# Side-chain replacements in a minibinder against glycine cleavage system H protein

Glycine cleavage system H protein is a small carrier whose lipoyl group shuttles a reaction intermediate between the enzymes that break down glycine.

Target sequence: MSNPQQLRYSKEHEWLSGAEDGVSTVGITEHAANALGDVVFVQLPEVGDSVTAGETCGELESTKSVSDLYSPVSGEITEVNEDVVNDPSLVNSAPFEGGWLFKVRITDEPADLLSADEYTAFAGA

The site spans strand residues V40 to Q43, D49, E59, E61 and V66, loop residues E46 and S62 to S65, and helical residues E82 and V85. The binder has 63 residues and meets this surface with two helices.

Starting sequence: SNLSYEEQKEIFLRIYVAALNFIRSLRKQGILSREDYEAALAELKAIRAEVVKEYDRLIAEAQ

Computed backbone of the complex, before any changes:
Amino acid sequence: MSNPQQLRYSKEHEWLSGAEDGVSTVGITEHAANALGDVVFVQLPEVGDSVTAGETCGELESTKSVSDLYSPVSGEITEVNEDVVNDPSLVNSAPFEGGWLFKVRITDEPADLLSADEYTAFAGA
Amino acid sequence: SNLSYEEQKEIFLRIYVAALNFIRSLRKQGILSREDYEAALAELKAIRAEVVKEYDRLIAEAQ
């Protein structure tokens, strides 16, 4: 599966949707999900939390490893995906769709988010 | 039964995930404060790290 062209990406392997009323959706890429293996537990931030770009805000746990979760932007959490909490395998099966993790109202966006092509080149290296 | 080290590790990880989900349920029910929830997760993660390290050593030794 290729990286969707309409999304933007971080070097921490997260994707960010275009904002609607200042709110964007966040998840992890297929590359990151494959590297983790079968995801069995997600620790997501809580609605109302402040998150800061580049700082941990949760974690993903697989049968193989534990990975920190970051946000690609700073802002306030407006929604968390309860479907993924109840069925973490969605992160593996549909990372760009039903496997989204949280929504954030953006207060600050780093200048160095990557396009799909830039991220594909970065993750392939 | 004669479980391999890989099979024993898998059983441990299933039990570990059940423990994580139980702790989350206590948080959702309001039984645990956020601070106690996060501390319990950190303790479980530390236990996981130690157990997985030992099983990975045993698996490698058995090759």

All structures and binding effects described here are computed, and none is an experimental measurement. Each variant makes one replacement in the parent, the best design up to that point, and is compared with it.

## Variant 1: R48L

Per the calculation, R48L appears to compromise binding. In the parent, R48 on helix 2 hydrogen-bonds to the backbone of target S62. A leucine side chain cannot donate that bond, which may account for the loss, although the variant has no reliable pose to confirm it. The parent keeps R48.

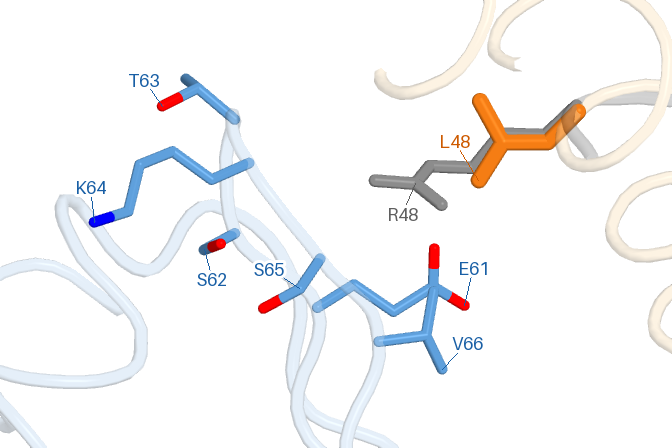
R48L laid onto the parent's pose near target E61 to V66, with the old side chain gray, the new one orange and target residues blue. Here and below, any dashes link polar atoms that lie close in one sampled model; a bond that most other predictions lack is treated as absent in the text.

## Variant 2: R24I

Per the model, R24I probably lowers affinity for the target sharply. R24 on helix 1 lies against target F41 and V85 and hydrogen-bonds to the backbone of V42 and V85. The isoleucine variant cannot be placed with confidence. One plausible reading is that a short side chain, branched close to the backbone, fits poorly where a long, flexible one lay. R24 stays.

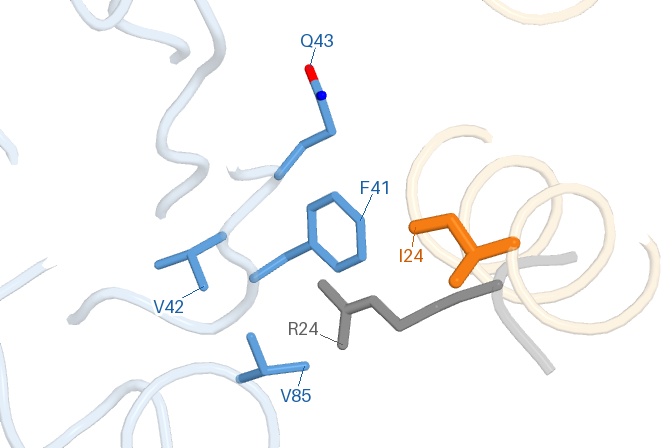
R24I beside target F41, V42, Q43 and V85.

## Variant 3: R34Y

Our model suggests that R34Y greatly hinders recognition of the target. R34 on helix 2 rests against target E46 and forms salt bridges with both E46 and D49. No dependable pose emerges for the variant, but tyrosine carries no positive charge and presumably leaves this acidic pair poorly matched. The parent is unchanged.

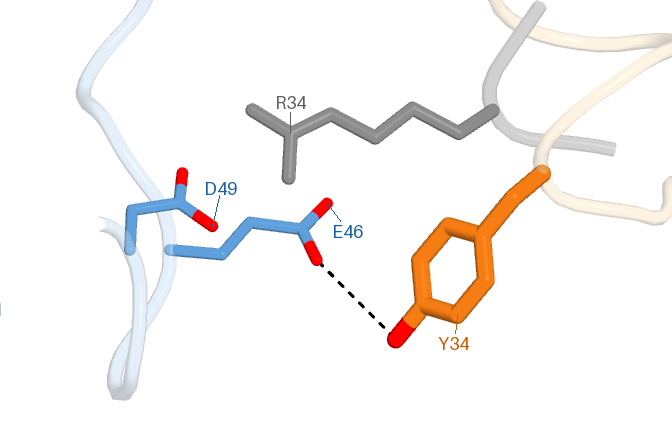
R34Y beside target E46 and D49.

## Variant 4: L13F

In the calculation, L13F appears to boost binding. L13 on helix 1 only grazes target T63, whereas phenylalanine settles against it. Elsewhere, binder L41 gains contact with target F41, and binder R48 gains a hydrogen bond to the backbone of target S65. The benefit could come from the larger ring or from these accompanying adjustments. This variant becomes the parent.

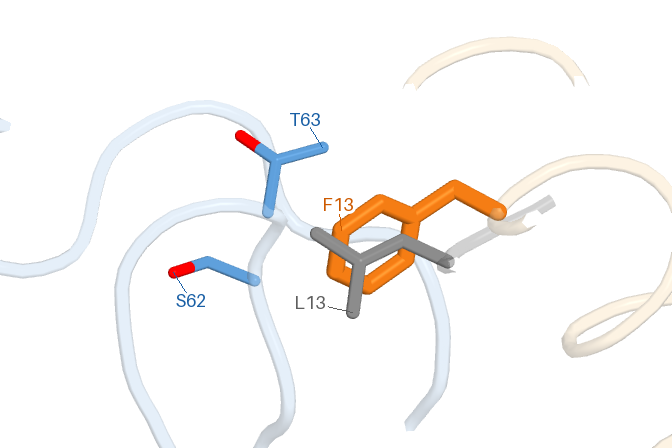
L13F beside target S62 and T63.

## Variant 5: Y16S

Per the model, Y16S probably lowers affinity for the target. Y16 on helix 1 both leans on target E61 and hydrogen-bonds to it, while the much shorter serine makes no lasting contact.

The binder also shifts. Its K45 gains a hydrogen bond to target Q43 but loses its packing against E59, and its R48 loses the bonds to the backbone of target S62 and S65. Tyrosine therefore seems to help position the whole binder, and it is retained.

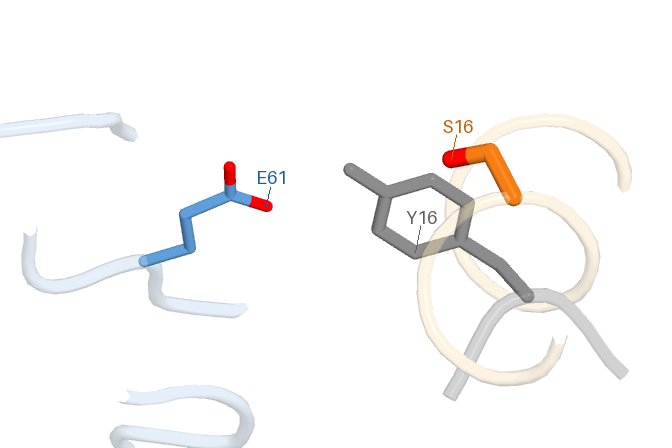
Y16S beside target E61.

## Variant 6: R34A

Our model suggests that R34A severely hinders recognition of the target. Alanine has neither the reach nor the charge for the parent's salt bridges to target E46 and D49, and the variant's placement is uncertain. Since a large and a small neutral residue both fare badly here, lost charge pairing is a likelier cause than crowding. R34 stays.

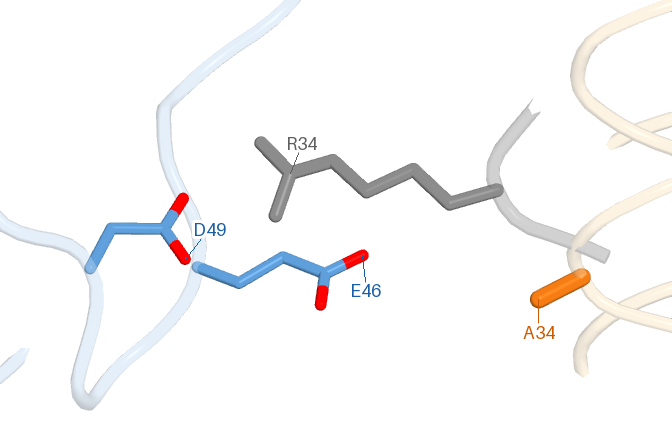
R34A beside target E46 and D49.

## Variant 7: R48P

R48P is predicted to compromise binding heavily. In the current parent, R48 forms a salt bridge with target E61, hydrogen-bonds to the backbone of S62 and S65, and lies against V66. Proline can supply none of these polar interactions and, lacking a backbone amide hydrogen, may also distort helix 2. Without a trustworthy pose, both explanations remain inferences. The parent is kept.

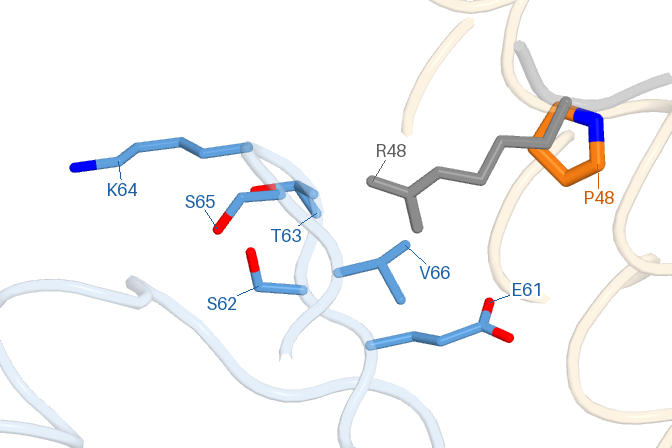
R48P beside the target segment from E61 to V66.

## Variant 8: V17F

Per the model, V17F probably boosts affinity for the target. Valine at this helix 1 position touches only target V40, but phenylalanine reaches V40, F41, E61 and S62. Binder K45 loses its packing against target E59, and binder R48 loses its bond to the backbone of target S65. The broader surface covered by the ring apparently outweighs these losses, and F17 is carried forward with F13.

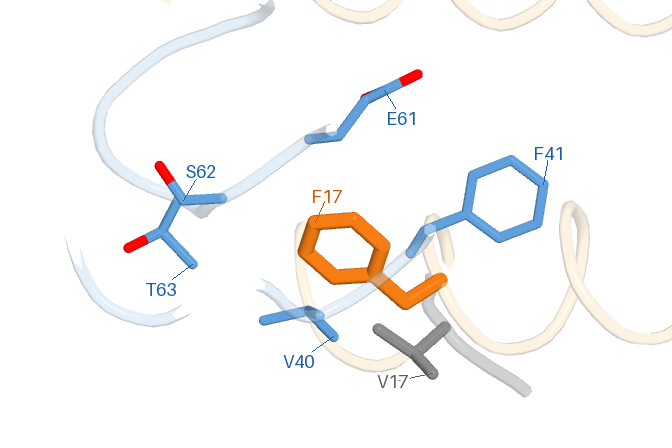
V17F among target V40, F41, E61, S62 and T63.

## Variant 9: L41Y

Our model suggests that L41Y enhances recognition of the target. In the parent, L41 on helix 2 contacts only target Q43. Tyrosine lies against target F41, Q43 and E59 and hydrogen-bonds to E59 and E61. A ring tipped with a hydroxyl seems well suited to a place where hydrophobic surface meets carboxylates.

Nearby, binder Y37 now touches and hydrogen-bonds to target Q43, and binder K45 regains its packing against target E59, although binder F17 loses contact with target S62. The new parent carries F13, F17 and Y41.

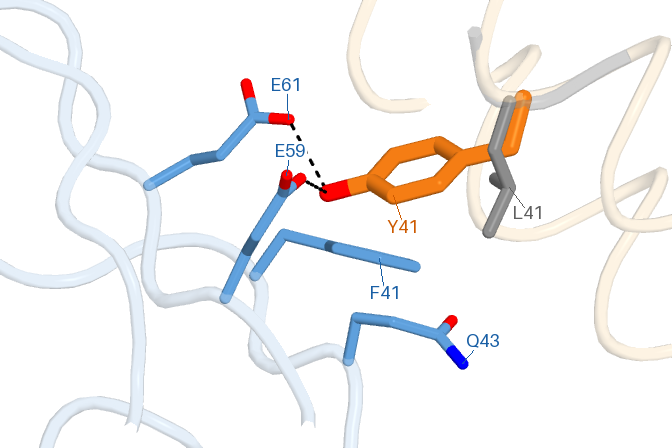
L41Y among target F41, Q43, E59 and E61.

## Variant 10: R34Y

Per the calculation, R34Y appears to compromise binding severely in this parent too. The tyrosine only brushes target E46, and the salt bridges to E46 and D49 are gone. This supports the earlier inference about charge and suggests that better packing elsewhere cannot make up for its loss. R34 is retained.

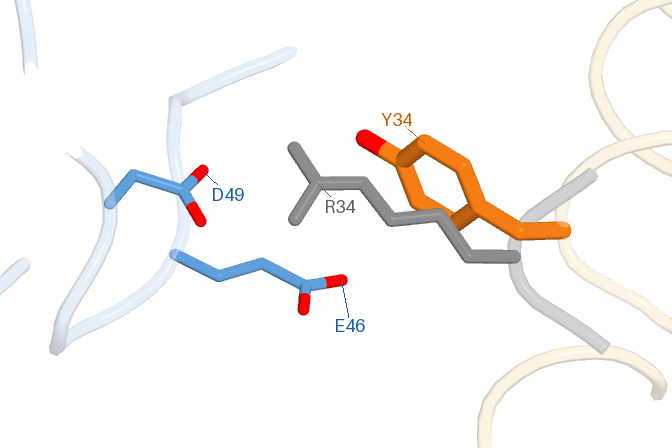
R34Y in the later parent, beside target E46 and D49.

## Variant 11: Y41S

Per the model, Y41S probably lowers affinity for the target. Serine makes no persistent contact, giving up the packing against target F41, Q43 and E59 and the hydrogen bonds to E59 and E61. It still has a hydroxyl, but that group is apparently of little use without a ring to carry it across the interface. Y41 stays.

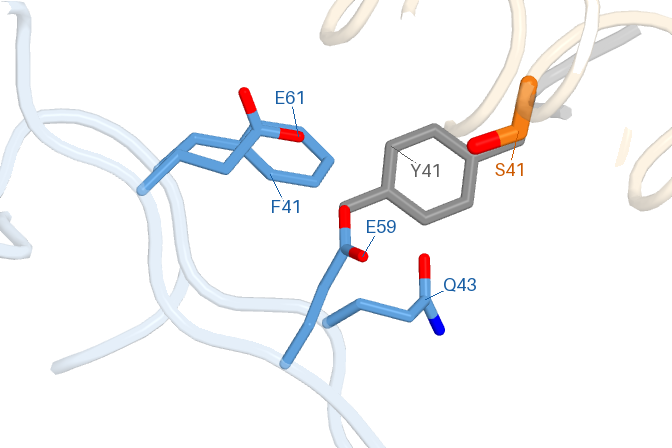
Y41S near target F41, Q43, E59 and E61.

## Variant 12: F17L

Our model suggests that F17L hinders recognition of the target. Leucine keeps the contact with target V40 but misses F41 and E61, and binder Y41 no longer rests against target E59. Leucine thus resembles the original valine, which implies that this position benefits from the size and shape of the ring as well as its hydrophobicity. F17 stays.

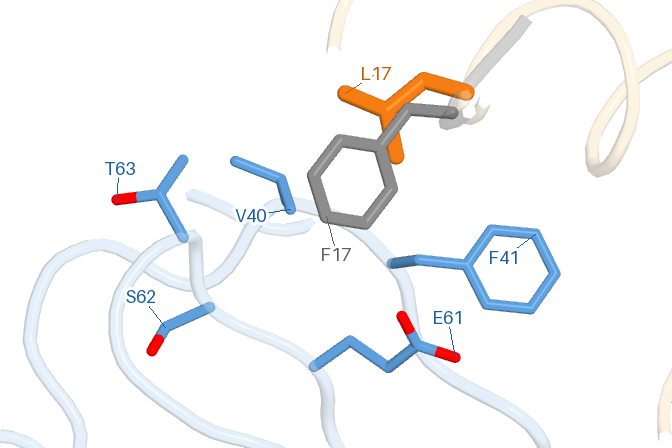
F17L among target V40, F41, E61, S62 and T63.

## Variant 13: R24M

In the calculation, R24M appears to be neutral. Methionine preserves the packing against target F41 and V85 while losing the hydrogen bonds to the backbone of V42 and V85. Neither those bonds nor the positive charge seems essential, so the poor result for isoleucine more likely reflects shape, though it came from an earlier parent. With no clear gain, the parent keeps R24.

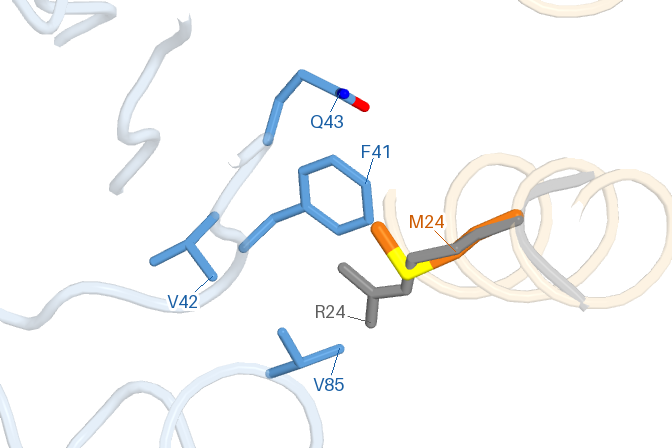
R24M beside target F41, V42, Q43 and V85.

## Variant 14: F13L

Per the model, F13L probably does not alter affinity for the target appreciably. The restored leucine now sits against target T63, as phenylalanine does, and binder F17 gains contact with target S62 and T63. The advantage seen in variant 4 may therefore depend on context: with F17 available to cover the same loop, a ring at position 13 could matter less. The parent retains F13.

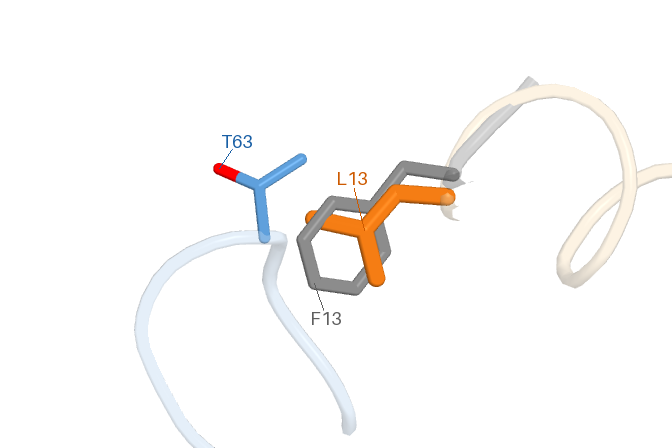
F13L beside target T63.

## Variant 15: R24Q

Our model suggests that R24Q has little effect on recognition of the target. Glutamine keeps the contact with target F41 and the hydrogen bond to the backbone of V42, but loses both interactions with V85. Binder F17 gains contact with target S62. Arginine, methionine and glutamine are all flexible and unbranched near the backbone, and all reach target F41, which may be the main requirement here. R24 stays.

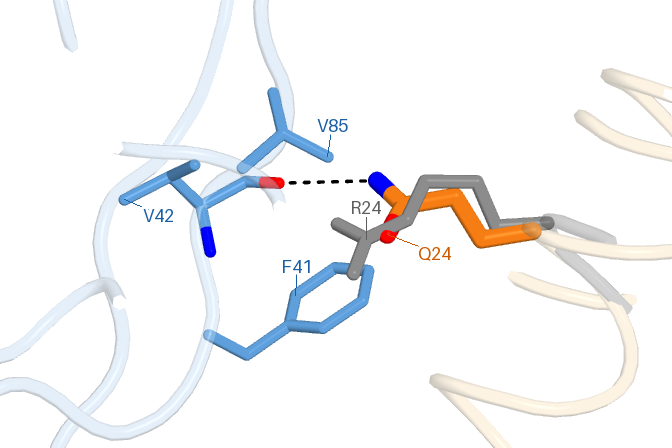
R24Q beside target F41, V42 and V85.

## Variant 16: Y41T

Y41T is predicted to compromise binding severely. Threonine only skims target Q43, losing the tyrosine's packing and its hydrogen bonds to E59 and E61. Binder Y37 also stops resting against target Q43. Like serine, threonine is probably too short, and its branching may sit poorly in a helix, but the contacts do not clearly explain why its penalty is larger. The parent is unchanged.

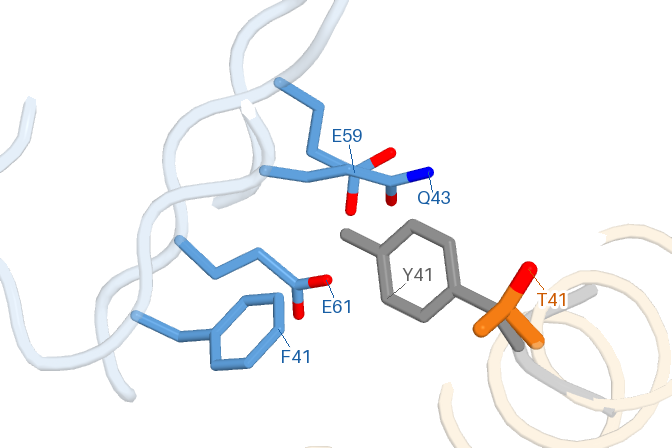
Y41T near target F41, Q43, E59 and E61.

## The resulting design and the target's preferences

The best design is variant 9, which combines L13F, V17F and L41Y. It is predicted to bind far better than the starting design, and its interface is modelled with confidence.

Final sequence: SNLSYEEQKEIFFRIYFAALNFIRSLRKQGILSREDYEAAYAELKAIRAEVVKEYDRLIAEAQ

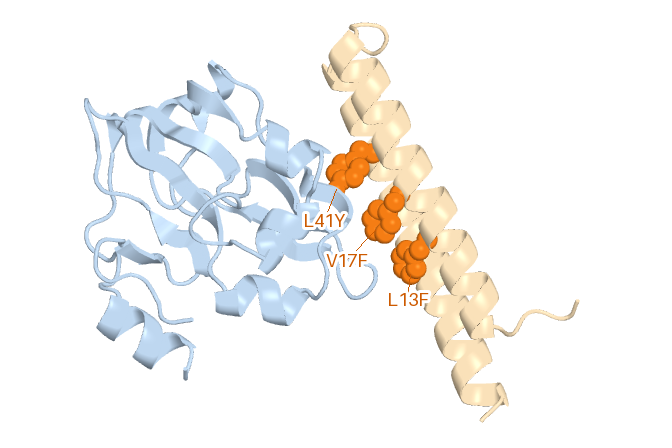
The final complex, with the target pale blue, the binder pale orange and the side chains from L13F, V17F and L41Y as orange spheres.

The predictions favor aromatic side chains over the target's strands. Binder F17 covers target V40, F41 and E61, while binder Y41 combines packing with hydrogen bonds to target E59 and E61, and binder Y16 also engages E61. Smaller residues do worse at all three positions. Binder L20 and N21 add contact with target F41, and binder Y37 with Q43, though none of these is varied.

Around this center, the predictions favor long, basic side chains. Binder R34 pairs with target E46 and D49, and binder R48 pairs with target E61 while bonding to the backbone of S62 and T63. Binder R27, K28 and K45 form further, untested salt bridges with target E46, E82 and E59, respectively.

Two binder positions allow some choice in the final design: position 13 accepts phenylalanine or leucine, and position 24 accepts arginine, methionine or glutamine. The predictions argue against isoleucine at 24, neutral residues at 34, leucine or proline at 48, and trading the rings at 16, 17 and 41 for shorter side chains.